# Designing an antibody Fv against a Holliday junction resolvase

The target is the Holliday junction resolvase of Pseudoalteromonas sp.: MKNGRNKGNSYERKLAKEFREMGFSDCKTSRYESKMLDDMKVDLTNTGFFNIQAKAVERLSPTYHEIIKSMPKDSNYNVIFHKKNHKGEVVVMSKDDFYEIVEMLINLDILKTK

The starting Fv, numbered sequentially along each chain: VH: EVQLQQSGPVLVKPGASVKISCKASGYTHLGPIAHWVRQSNGKSLEWIGRINLWLGSTSYKHNFKDKASLTVDKSSSTAYMELHSLTSEDSAVYYCARAFAGYWGQGTTLTVSS VL: QAVVTQESALTTSPGETVTLTCRSSTGALGEGTLVNWVQEKPDHLFTGLIAGISNRTPGVPARFSGSLIGDKAALTITGAQTEDEAIYFCALWYQRLWVFGGGTKLTVL

Predicted structure:
């Protein structure tokens, strides 16, 4: 219980630092900013048009689908950062949001299809 | 050449519903997102929402979410917008747009008149 | 809530260079913002010109270019032609929503 909570809090702080290093200078954890943001299942603030939920667990419960469904129904891209000990980190988002981003990259001539 | 063919002009009475179609023709690598926009006389363009034509998932501007319903016929890749409970304020030209607003349909004029 | 503002009208002559501007109430348009330019010709003929500040849509003549000038997005027509007489809209991609300016009527005399 306590070790899992501390591991989760540590992962959120690490992600907030990484986002700051990319230029999101005001990025912080949601519990630092307000309880209301933390209660919305969004773990970082000031991450542009992304809503971030962070999970540092070996077995995810609820499922990715359940987590995405529980996240805000706003205009942002809902994203899960999932870390397992010694197994690396993955990022999970809806297929719809991913395809929208890919289409944008193609039409901005950043991603070539040939 | 890419063409987005929309259904023809519509004249209806207040309270009616209407369904507008949009289908791409010609050689296309447009991606899955279709946007819907309207232009009222003497007004700028208003974004209504968008649909992923492969998945059927939608997103709406908040003031249109009770006015518009976006659907797709996946077999023909035809996008549809149904407009509900029409009033004279809904009289406008309605456009579909694809490829991050790179390609636009010819528009569908909707007139709501008693 | 974002308001996008454009010149209401501009006049130019064939062969001249003209620049249309676009600004946002959300602050300076710049790093990380996406602004498209769209041309409206009679009769309701819309054509995408520029995607994401400066990327010209395939088939659009090279005389059309997009850029940032200060805190504004800009559409420049280098060597305007009579067929360029049209209404030009900028479209801001803001928080996954399109917000359009009121349009600039360009007259080419």
């Amino acid at each position: 219980m306590k070790n899992g909570r501390n591991k989760g809090n540590s992962y959120e702080r690490k992600l907030a630092k990484e986002f700051r290093e990319m230029g999101f200078s005001d990025c912080k954890t949601s519990r630092y900013e307000s309880k209301m943001l933390d209660d919305m299942k969004v773990d970082l603030t000031n991450t542009g048009f992304f809503n971030i939920q962070a999970k540092a667990v070996e077995r995810l419960s609820p499922t990715y689908h359940e987590i995405i469904k529980s996240m805000p129904k706003d205009s942002n891209y809902n994203v899960i950062f999932h870390k397992k000990n010694h197994k690396g980190e993955v990022v999970v988002m809806s297929k719809d949001d991913f395809y929208e981003i890919v289409e944008m990259l193609i039409n901005l001539d950043i991603l070539k299809t040939k | 050449e890419v063409q987005l063919q929309q259904s023809g002009p519509v004249l209806v009475k207040p309270g009616a519903s209407v369904k507008i179609s949009c289908k791409a023709s010609g050689y296309t690598h447009l991606g899955p997102i279709a946007h819907w926009v309207r232009q009222s006389n003497g007004k700028s363009l208003e974004w209504i929402g968008r649909i992923n034509l492969w998945l059927g998932s939608t997103s709406y501007k908040h003031n249109f979410k009770d006015k518009a319903s976006l659907t797709v016929d996946k077999s023909s890749s035809t996008a549809y917008m149904e407009l509900h409970s029409l009033t004279s304020e809904d009289s406008a030209v309605y456009y579909c747009a694809r490829a991050f607003a790179g390609y636009w349909g010819q528009g569908t004029t909707l007139t709501v008149s008693s | 809530q974002a308001v996008v503002t454009q010149e209401s009208a501009l006049t130019t002559s064939p062969g001249e260079t003209v620049t249309l501007t676009c600004r946002s109430s959300t602050g300076a348009l710049g790093e990380g913002t996406l602004v498209n330019w769209v041309q409206e010709k009679p009769d309701h003929l819309f054509t995408g010109l520029i995607a994401g500040i400066s990327n010209r849509t395939p088939g659009v003549p090279a005389r059309f270019s997009g850029s940032l000038i200060g805190d504004k997005a800009a559409l420049t027509i280098t060597g305007a032609q009579t067929e360029d007489e049209a209404i030009y809209f900028c479209a801001l991609w803001y928080q996954r929503l399109w917000v359009f300016g009121g349009g600039t009527k360009l007259t080419v005399l």

All structures and effects on binding are computed rather than measured, and reflect how a structure prediction model rates the interface.

## Round 1

The starting design, our first parent, receives heavy-chain S57A and G102Q with light-chain G30T and T57L. Only S57 has a steady contact, packing against and hydrogen-bonding to target D96.

The variant ranks worse and is dropped. A57 keeps the packing but loses the bond, and may be too small to compensate. Q102 and L57 merely graze target N107.

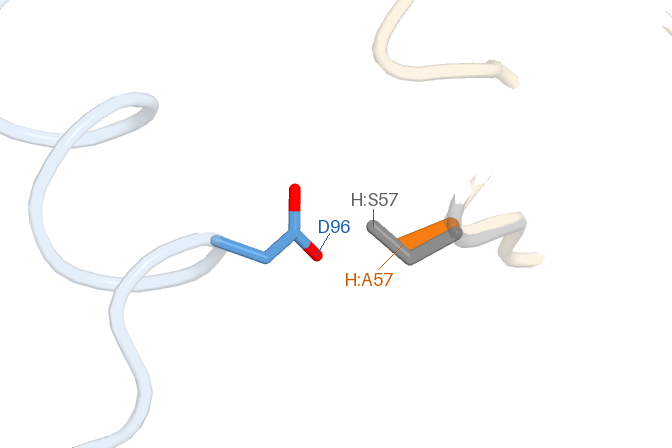
Heavy-chain S57A beside target D96, with the old side chain gray, the new one orange and the target blue. Throughout, dashed lines are the polar contacts of just the one model drawn; the text goes by what most predictions agree on, which may be fewer bonds.

## Round 2

Light-chain L34I and A51W alter residues near target L108. Light-chain R96W replaces an arginine that salt-bridges target D97 and E100 and hydrogen-bonds to the S75 and N76 backbone.

The calculation strongly disfavors this set, and no reliable pose emerges. Losing a positive charge beside two acids is a plausible cause.

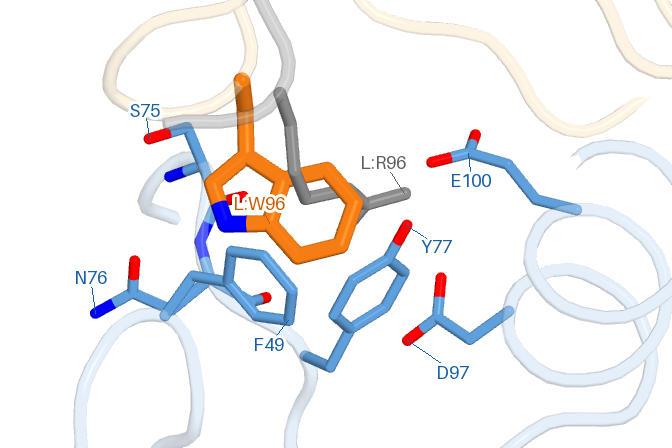
Light-chain R96W, overlaid on the parent's pose, near target S75, N76, D97 and E100.

## Round 3

Heavy-chain P32Y, L55T and S57N accompany light-chain A51P. L55 rests against target K95 and D96, S57 bonds to D96, and the other two make glancing contact.

The result is far inferior by the score, with no dependable pose. Threonine may cover less surface than leucine, and moving prolines may distort the backbone.

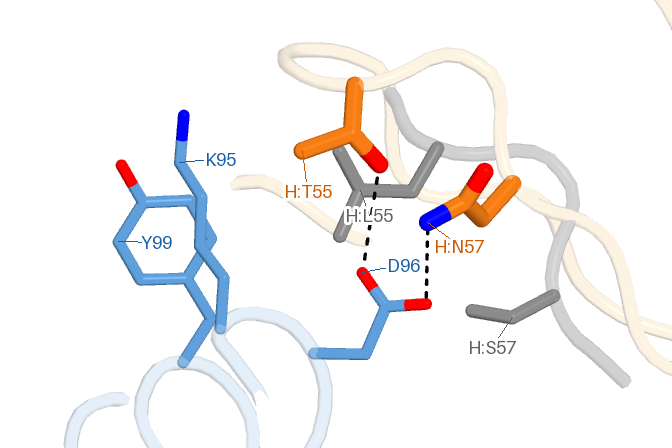
Heavy-chain L55T and S57N near target K95, D96 and Y99.

## Round 4

The heavy chain takes G31E, P32D, I33M and F100A. G31 and P32 graze target E103, I33 contacts E100 and E103, and F100 lies against target M104, N107 and L108.

This design ranks far worse and cannot be placed confidently. Likely liabilities are the acids added near E103 and the lost aromatic packing.

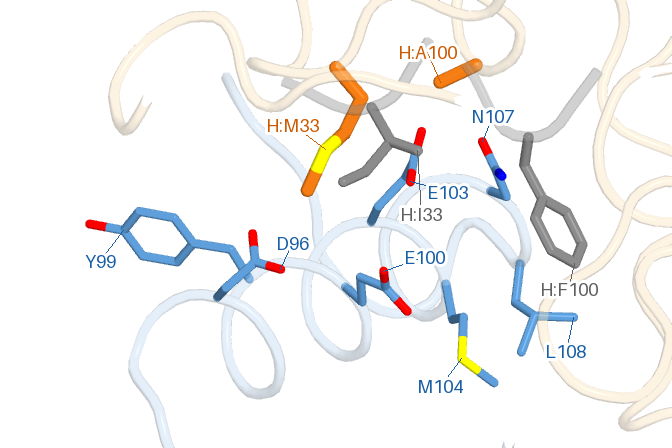
Heavy-chain I33M and F100A with target E100, E103, M104, N107 and L108.

## Round 5

Heavy-chain G31E, I33L and L55M come next. G31 skims target E103, I33 packs there and bonds to it through its backbone, and L55 covers target K95 and D96.

The variant is disfavored. Packing persists and E31 now meets E103, perhaps repelling it. Hydrogen bonds disappear at heavy-chain positions 33 and 52, and between the light chain and target S75.

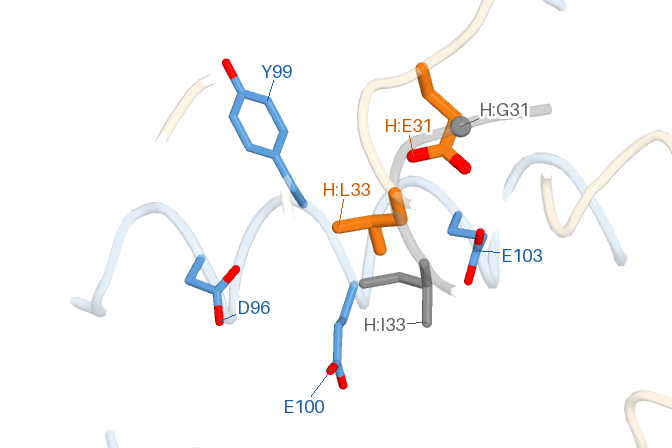
Heavy-chain I33L and G31E beside target E100 and E103.

## Round 6

Heavy-chain L30E and G31S replace residues that brush target E103, while heavy-chain L55Y replaces the leucine on target K95 and D96.

By the score, the combination is far inferior. Its pose is uncertain, but another acid near E103 may be unwelcome.

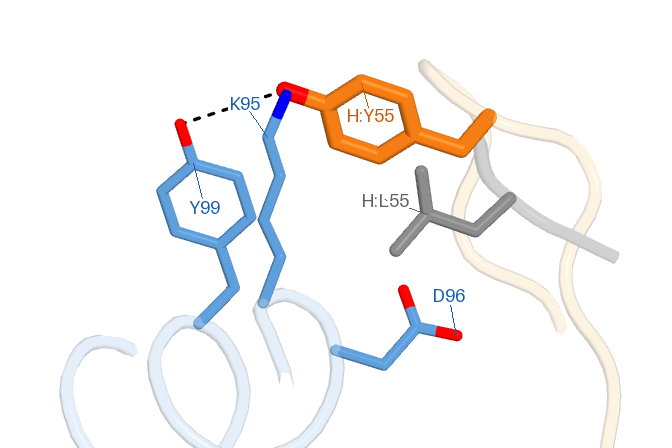
Heavy-chain L55Y with target K95, D96 and Y99.

## Round 7

The mutations are heavy-chain G31K, I33V, N52E and A99L. N52 hydrogen-bonds to target D96, I33 contacts target E100 and E103, and the others graze E103.

The calculation heavily disfavors them and yields no trustworthy pose. N52E would turn a hydrogen-bond partner of D96 into a like charge, which probably contributes.

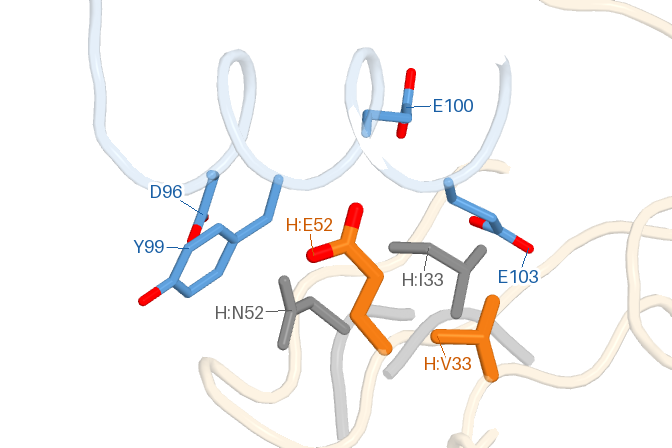
Heavy-chain I33V and N52E near target D96, E100 and E103.

## Round 8

Heavy-chain L30V and I33F join light-chain N55R and Q95K. L30 grazes target E103, I33 contacts E100 and E103, N55 meets target L108 and the N107 backbone, and Q95 bonds to target S75.

The variant ranks better and becomes the parent. F33 packs against target Y99 and E100, R55 hydrogen-bonds to the N107 side chain, and K95 rests on S75, while V30 has no lasting contact. Aromatic packing and added positive charge may both suit this acidic surface, though neither is tested alone.

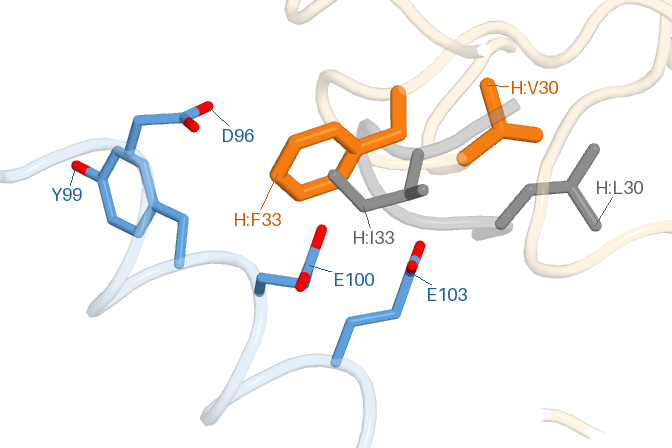
Heavy-chain I33F and L30V with target Y99, E100 and E103.

## Round 9

Heavy-chain N52L comes with light-chain G32L and R55D. N52 bonds to target D96, R55 bonds to target N107, and G32 just reaches target L108.

This set ranks far below the new parent, without a credible pose. Leucine's side chain cannot hydrogen-bond, and aspartate may repel nearby target D109.

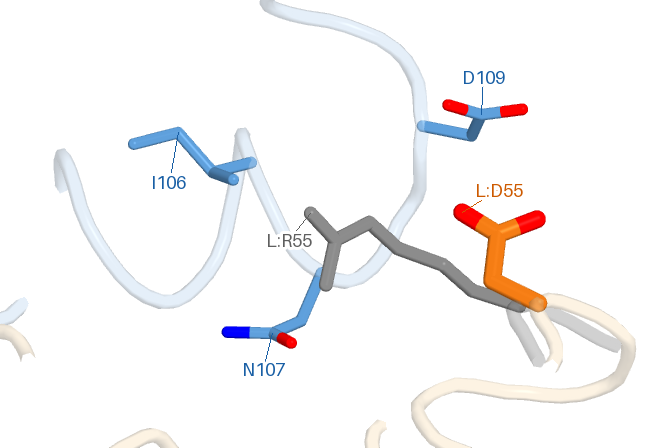
Light-chain R55D, overlaid on the parent's pose, near target I106, N107 and D109.

## Round 10

Heavy-chain S57V and A99R accompany light-chain T57L. S57 bonds to target D96, whereas A99 and T57 have no steady partner.

The design is superior by the score, so all three carry forward. R99 forms a salt bridge with target E103, the likeliest source of the gain. V57 packs against D96, perhaps well enough to offset the lost bond, and L57 stays clear of the target.

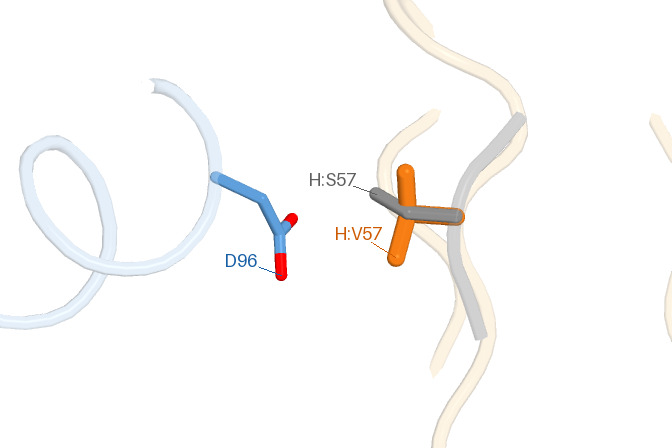
Heavy-chain S57V beside target D96.

## Round 11

Heavy-chain V57L and F100W are combined with light-chain L34I and R96Y. V57 touches target D96, F100 and L34 share target M104 and N107, and R96 pairs with target D97 and E100.

The variant is strongly disfavored, and its placement is unresolved. As in round 2, an aromatic ring cannot supply arginine's salt bridges, although both rounds also include L34I.

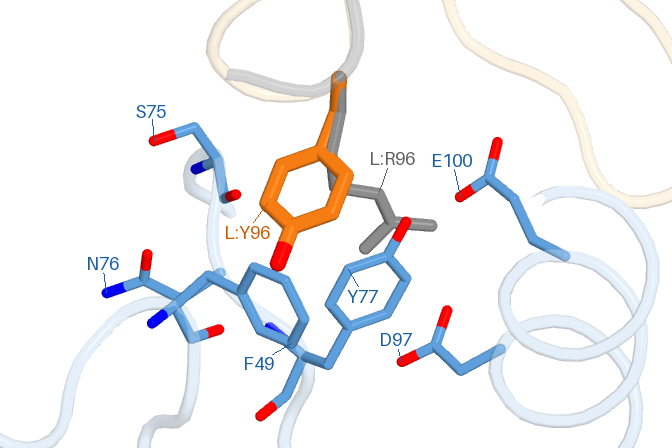
Light-chain R96Y, overlaid on the parent's pose, near target Y77, D97 and E100.

## Round 12

Heavy-chain L55W, V57R and F100Y enlarge three side chains. L55 and V57 sit against target D96, and F100 against target E103, M104 and N107.

The design ranks far worse. No convincing pose is found, so crowding at these occupied sites is only a guess.

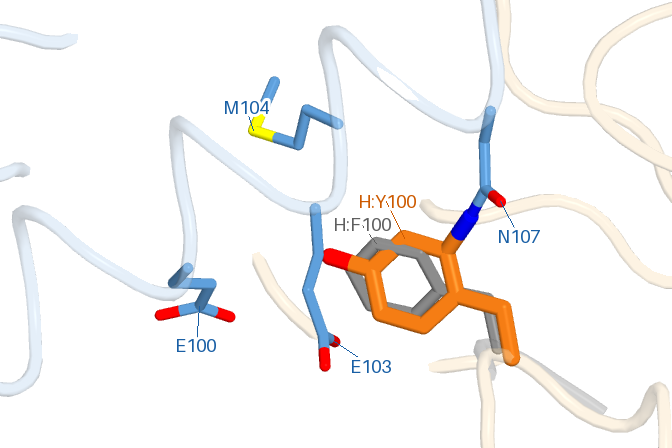
Heavy-chain F100Y among target E100, E103, M104 and N107.

## Round 13

Heavy-chain F33W joins light-chain G52M and W93N. F33 contacts target Y99 and E100, W93 covers target E100 and M104, and G52 skims target N107 and L108.

The result is inferior by the score, and the Fv docks differently: W33 meets M104, M52 meets Y99, and N93 bonds to target E103. Reshaping two aromatic contacts may undermine the original fit.

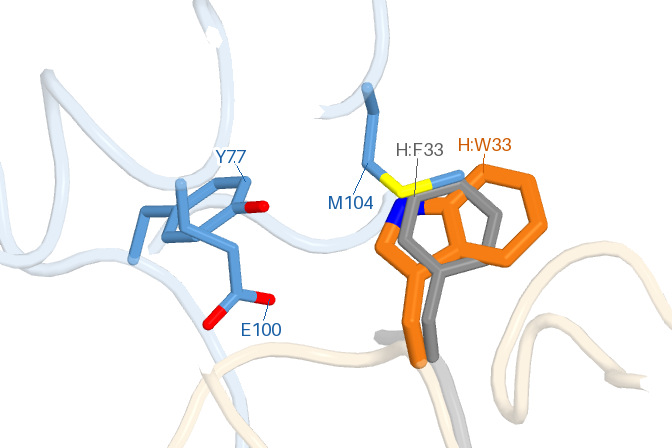
Heavy-chain F33W near target Y77, E100 and M104, with the parent overlaid on the new pose.

## Round 14

Heavy-chain N52Y, L55Y and R99S come with light-chain K95S. N52 and L55 engage target D96, R99 pairs with target E103, and light-chain K95 touches target S75.

The calculation disfavors this set by a wide margin. Y52 trades its hydrogen bond for packing on target D96 and Y99, Y55 loses steady contact, and both serines only skim the surface. The missing polar bonds probably matter.

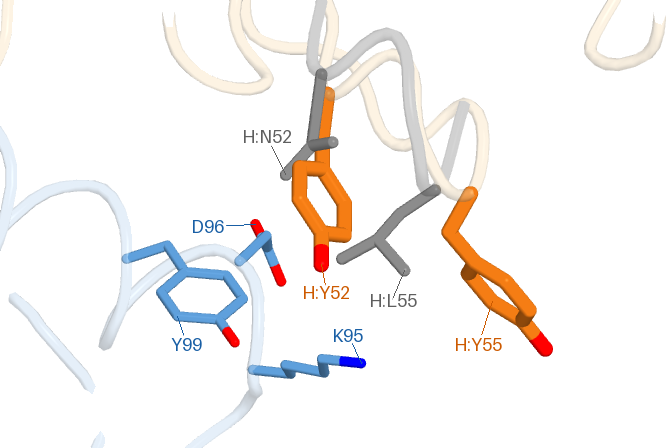
Heavy-chain N52Y and L55Y near target K95, D96 and Y99.

## Round 15

Heavy-chain F33V and N52R accompany light-chain W93F and K95T. F33 and W93 both contact target E100, N52 bonds to target D96, and light-chain K95 touches target S75.

The variant is far inferior by the score and lacks a reliable pose. Smaller side chains may leave gaps, and arginine may be too long for position 52 despite its complementary charge.

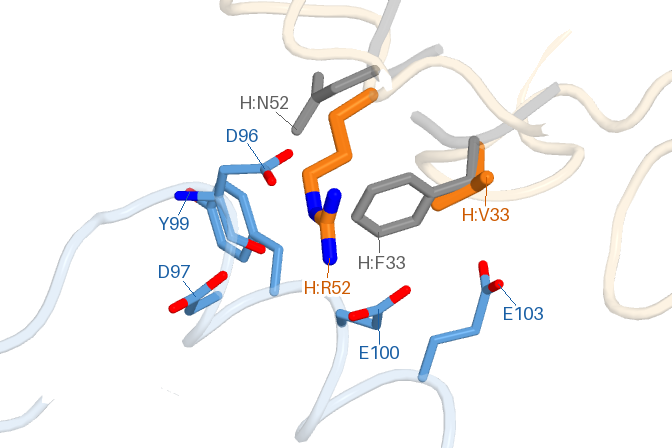
Heavy-chain N52R and F33V, overlaid on the parent's pose, near target D96, Y99 and E100.

## Round 16

Heavy-chain A101L and G102S change residues without steady target contacts. Light-chain G32F replaces a glycine that grazes target L108.

The calculation favors this variant, making it the parent. F32 reaches target I110, a hydrophobic contact that may explain the gain. L101 and S102 still lack partners but could act indirectly: heavy-chain R99 now also packs against target I106, and light-chain N36 bonds to target N107.

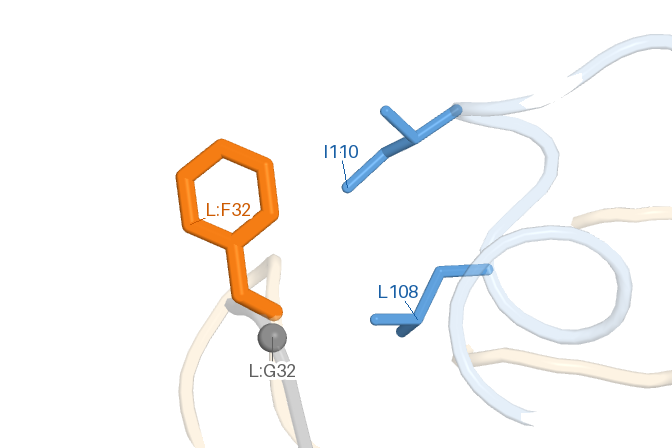
Light-chain G32F beside target L108 and I110.

## Round 17

Heavy-chain F33Y joins light-chain G52S and K95F. F33 lies against target Y99, E100 and E103, G52 skims target N107 and L108, and light-chain K95 touches target S75.

The design ranks far worse. Yet all three new residues form hydrogen bonds: Y33 to target D96 and E100, S52 to N107, and F95 to S75. Heavy-chain R99 loses packing and light-chain N36 its bond, but the contacts do not readily explain so large a drop.

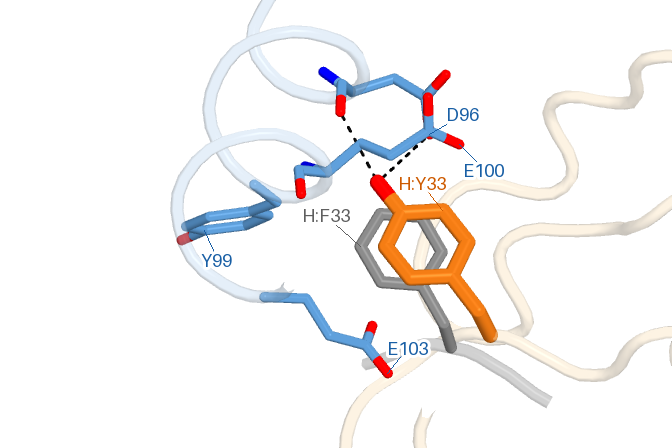
Heavy-chain F33Y with target D96, Y99, E100 and E103.

## Round 18

Heavy-chain Y27H, L55G and R99W accompany light-chain A51V. Y27 has no steady partner, L55 covers target K95 and D96, R99 engages target E103 and I106, and A51 grazes target N107.

The set is heavily disfavored. W99 keeps the packing without the salt bridge, G55 loses contact, and V51 meets N107. The two losses probably outweigh that addition.

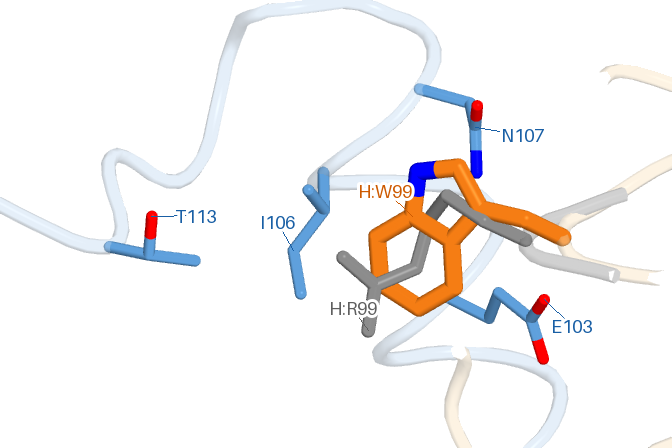
Heavy-chain R99W near target E103, I106 and N107.

## What this target wants

The best design comes from round 16 and ranks far better than the start: VH: EVQLQQSGPVLVKPGASVKISCKASGYTHVGPFAHWVRQSNGKSLEWIGRINLWLGVTSYKHNFKDKASLTVDKSSSTAYMELHSLTSEDSAVYYCARRFLSYWGQGTTLTVSS VL: QAVVTQESALTTSPGETVTLTCRSSTGALGEFTLVNWVQEKPDHLFTGLIAGISRRLPGVPARFSGSLIGDKAALTITGAQTEDEAIYFCALWYKRLWVFGGGTKLTVL

It carries heavy-chain L30V, I33F, S57V, A99R, A101L and G102S, plus light-chain G32F, N55R, T57L and Q95K, and its interface is predicted with confidence.

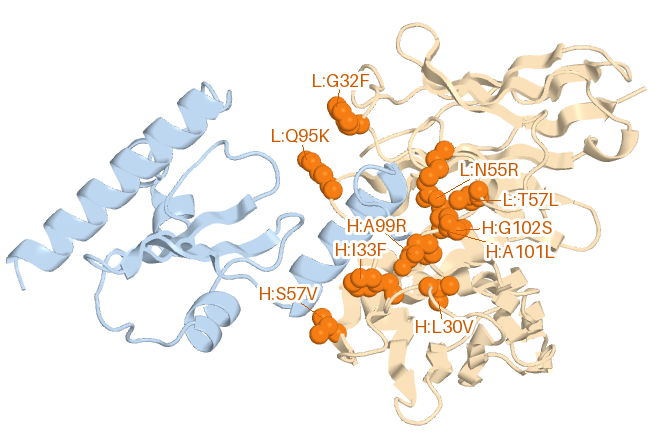
The final complex, with the target pale blue, the binder pale orange and mutated side chains as orange spheres.

The predictions favor well-placed positive charge along the target's acidic helix: heavy-chain R50 at D96 and E100, heavy-chain R99 at E103, and light-chain R96 at D97 and E100. They also favor a compact hydrogen-bond donor, heavy-chain N52, at target D96.

Around these, they prefer fitted nonpolar side chains: heavy-chain L55 on target K95 and D96, heavy-chain F33 and W54 on target Y99, heavy-chain F100 with light-chain L34 and W93 around target M104, and light-chain F32 on target I110.

Disfavored designs add acids near the helix, remove its salt bridges, or resize established contacts such as heavy-chain L55 and F100. Extra hydrogen bonds do not guarantee a better rank. Because the mutations always come in groups, each single-position preference remains an inference.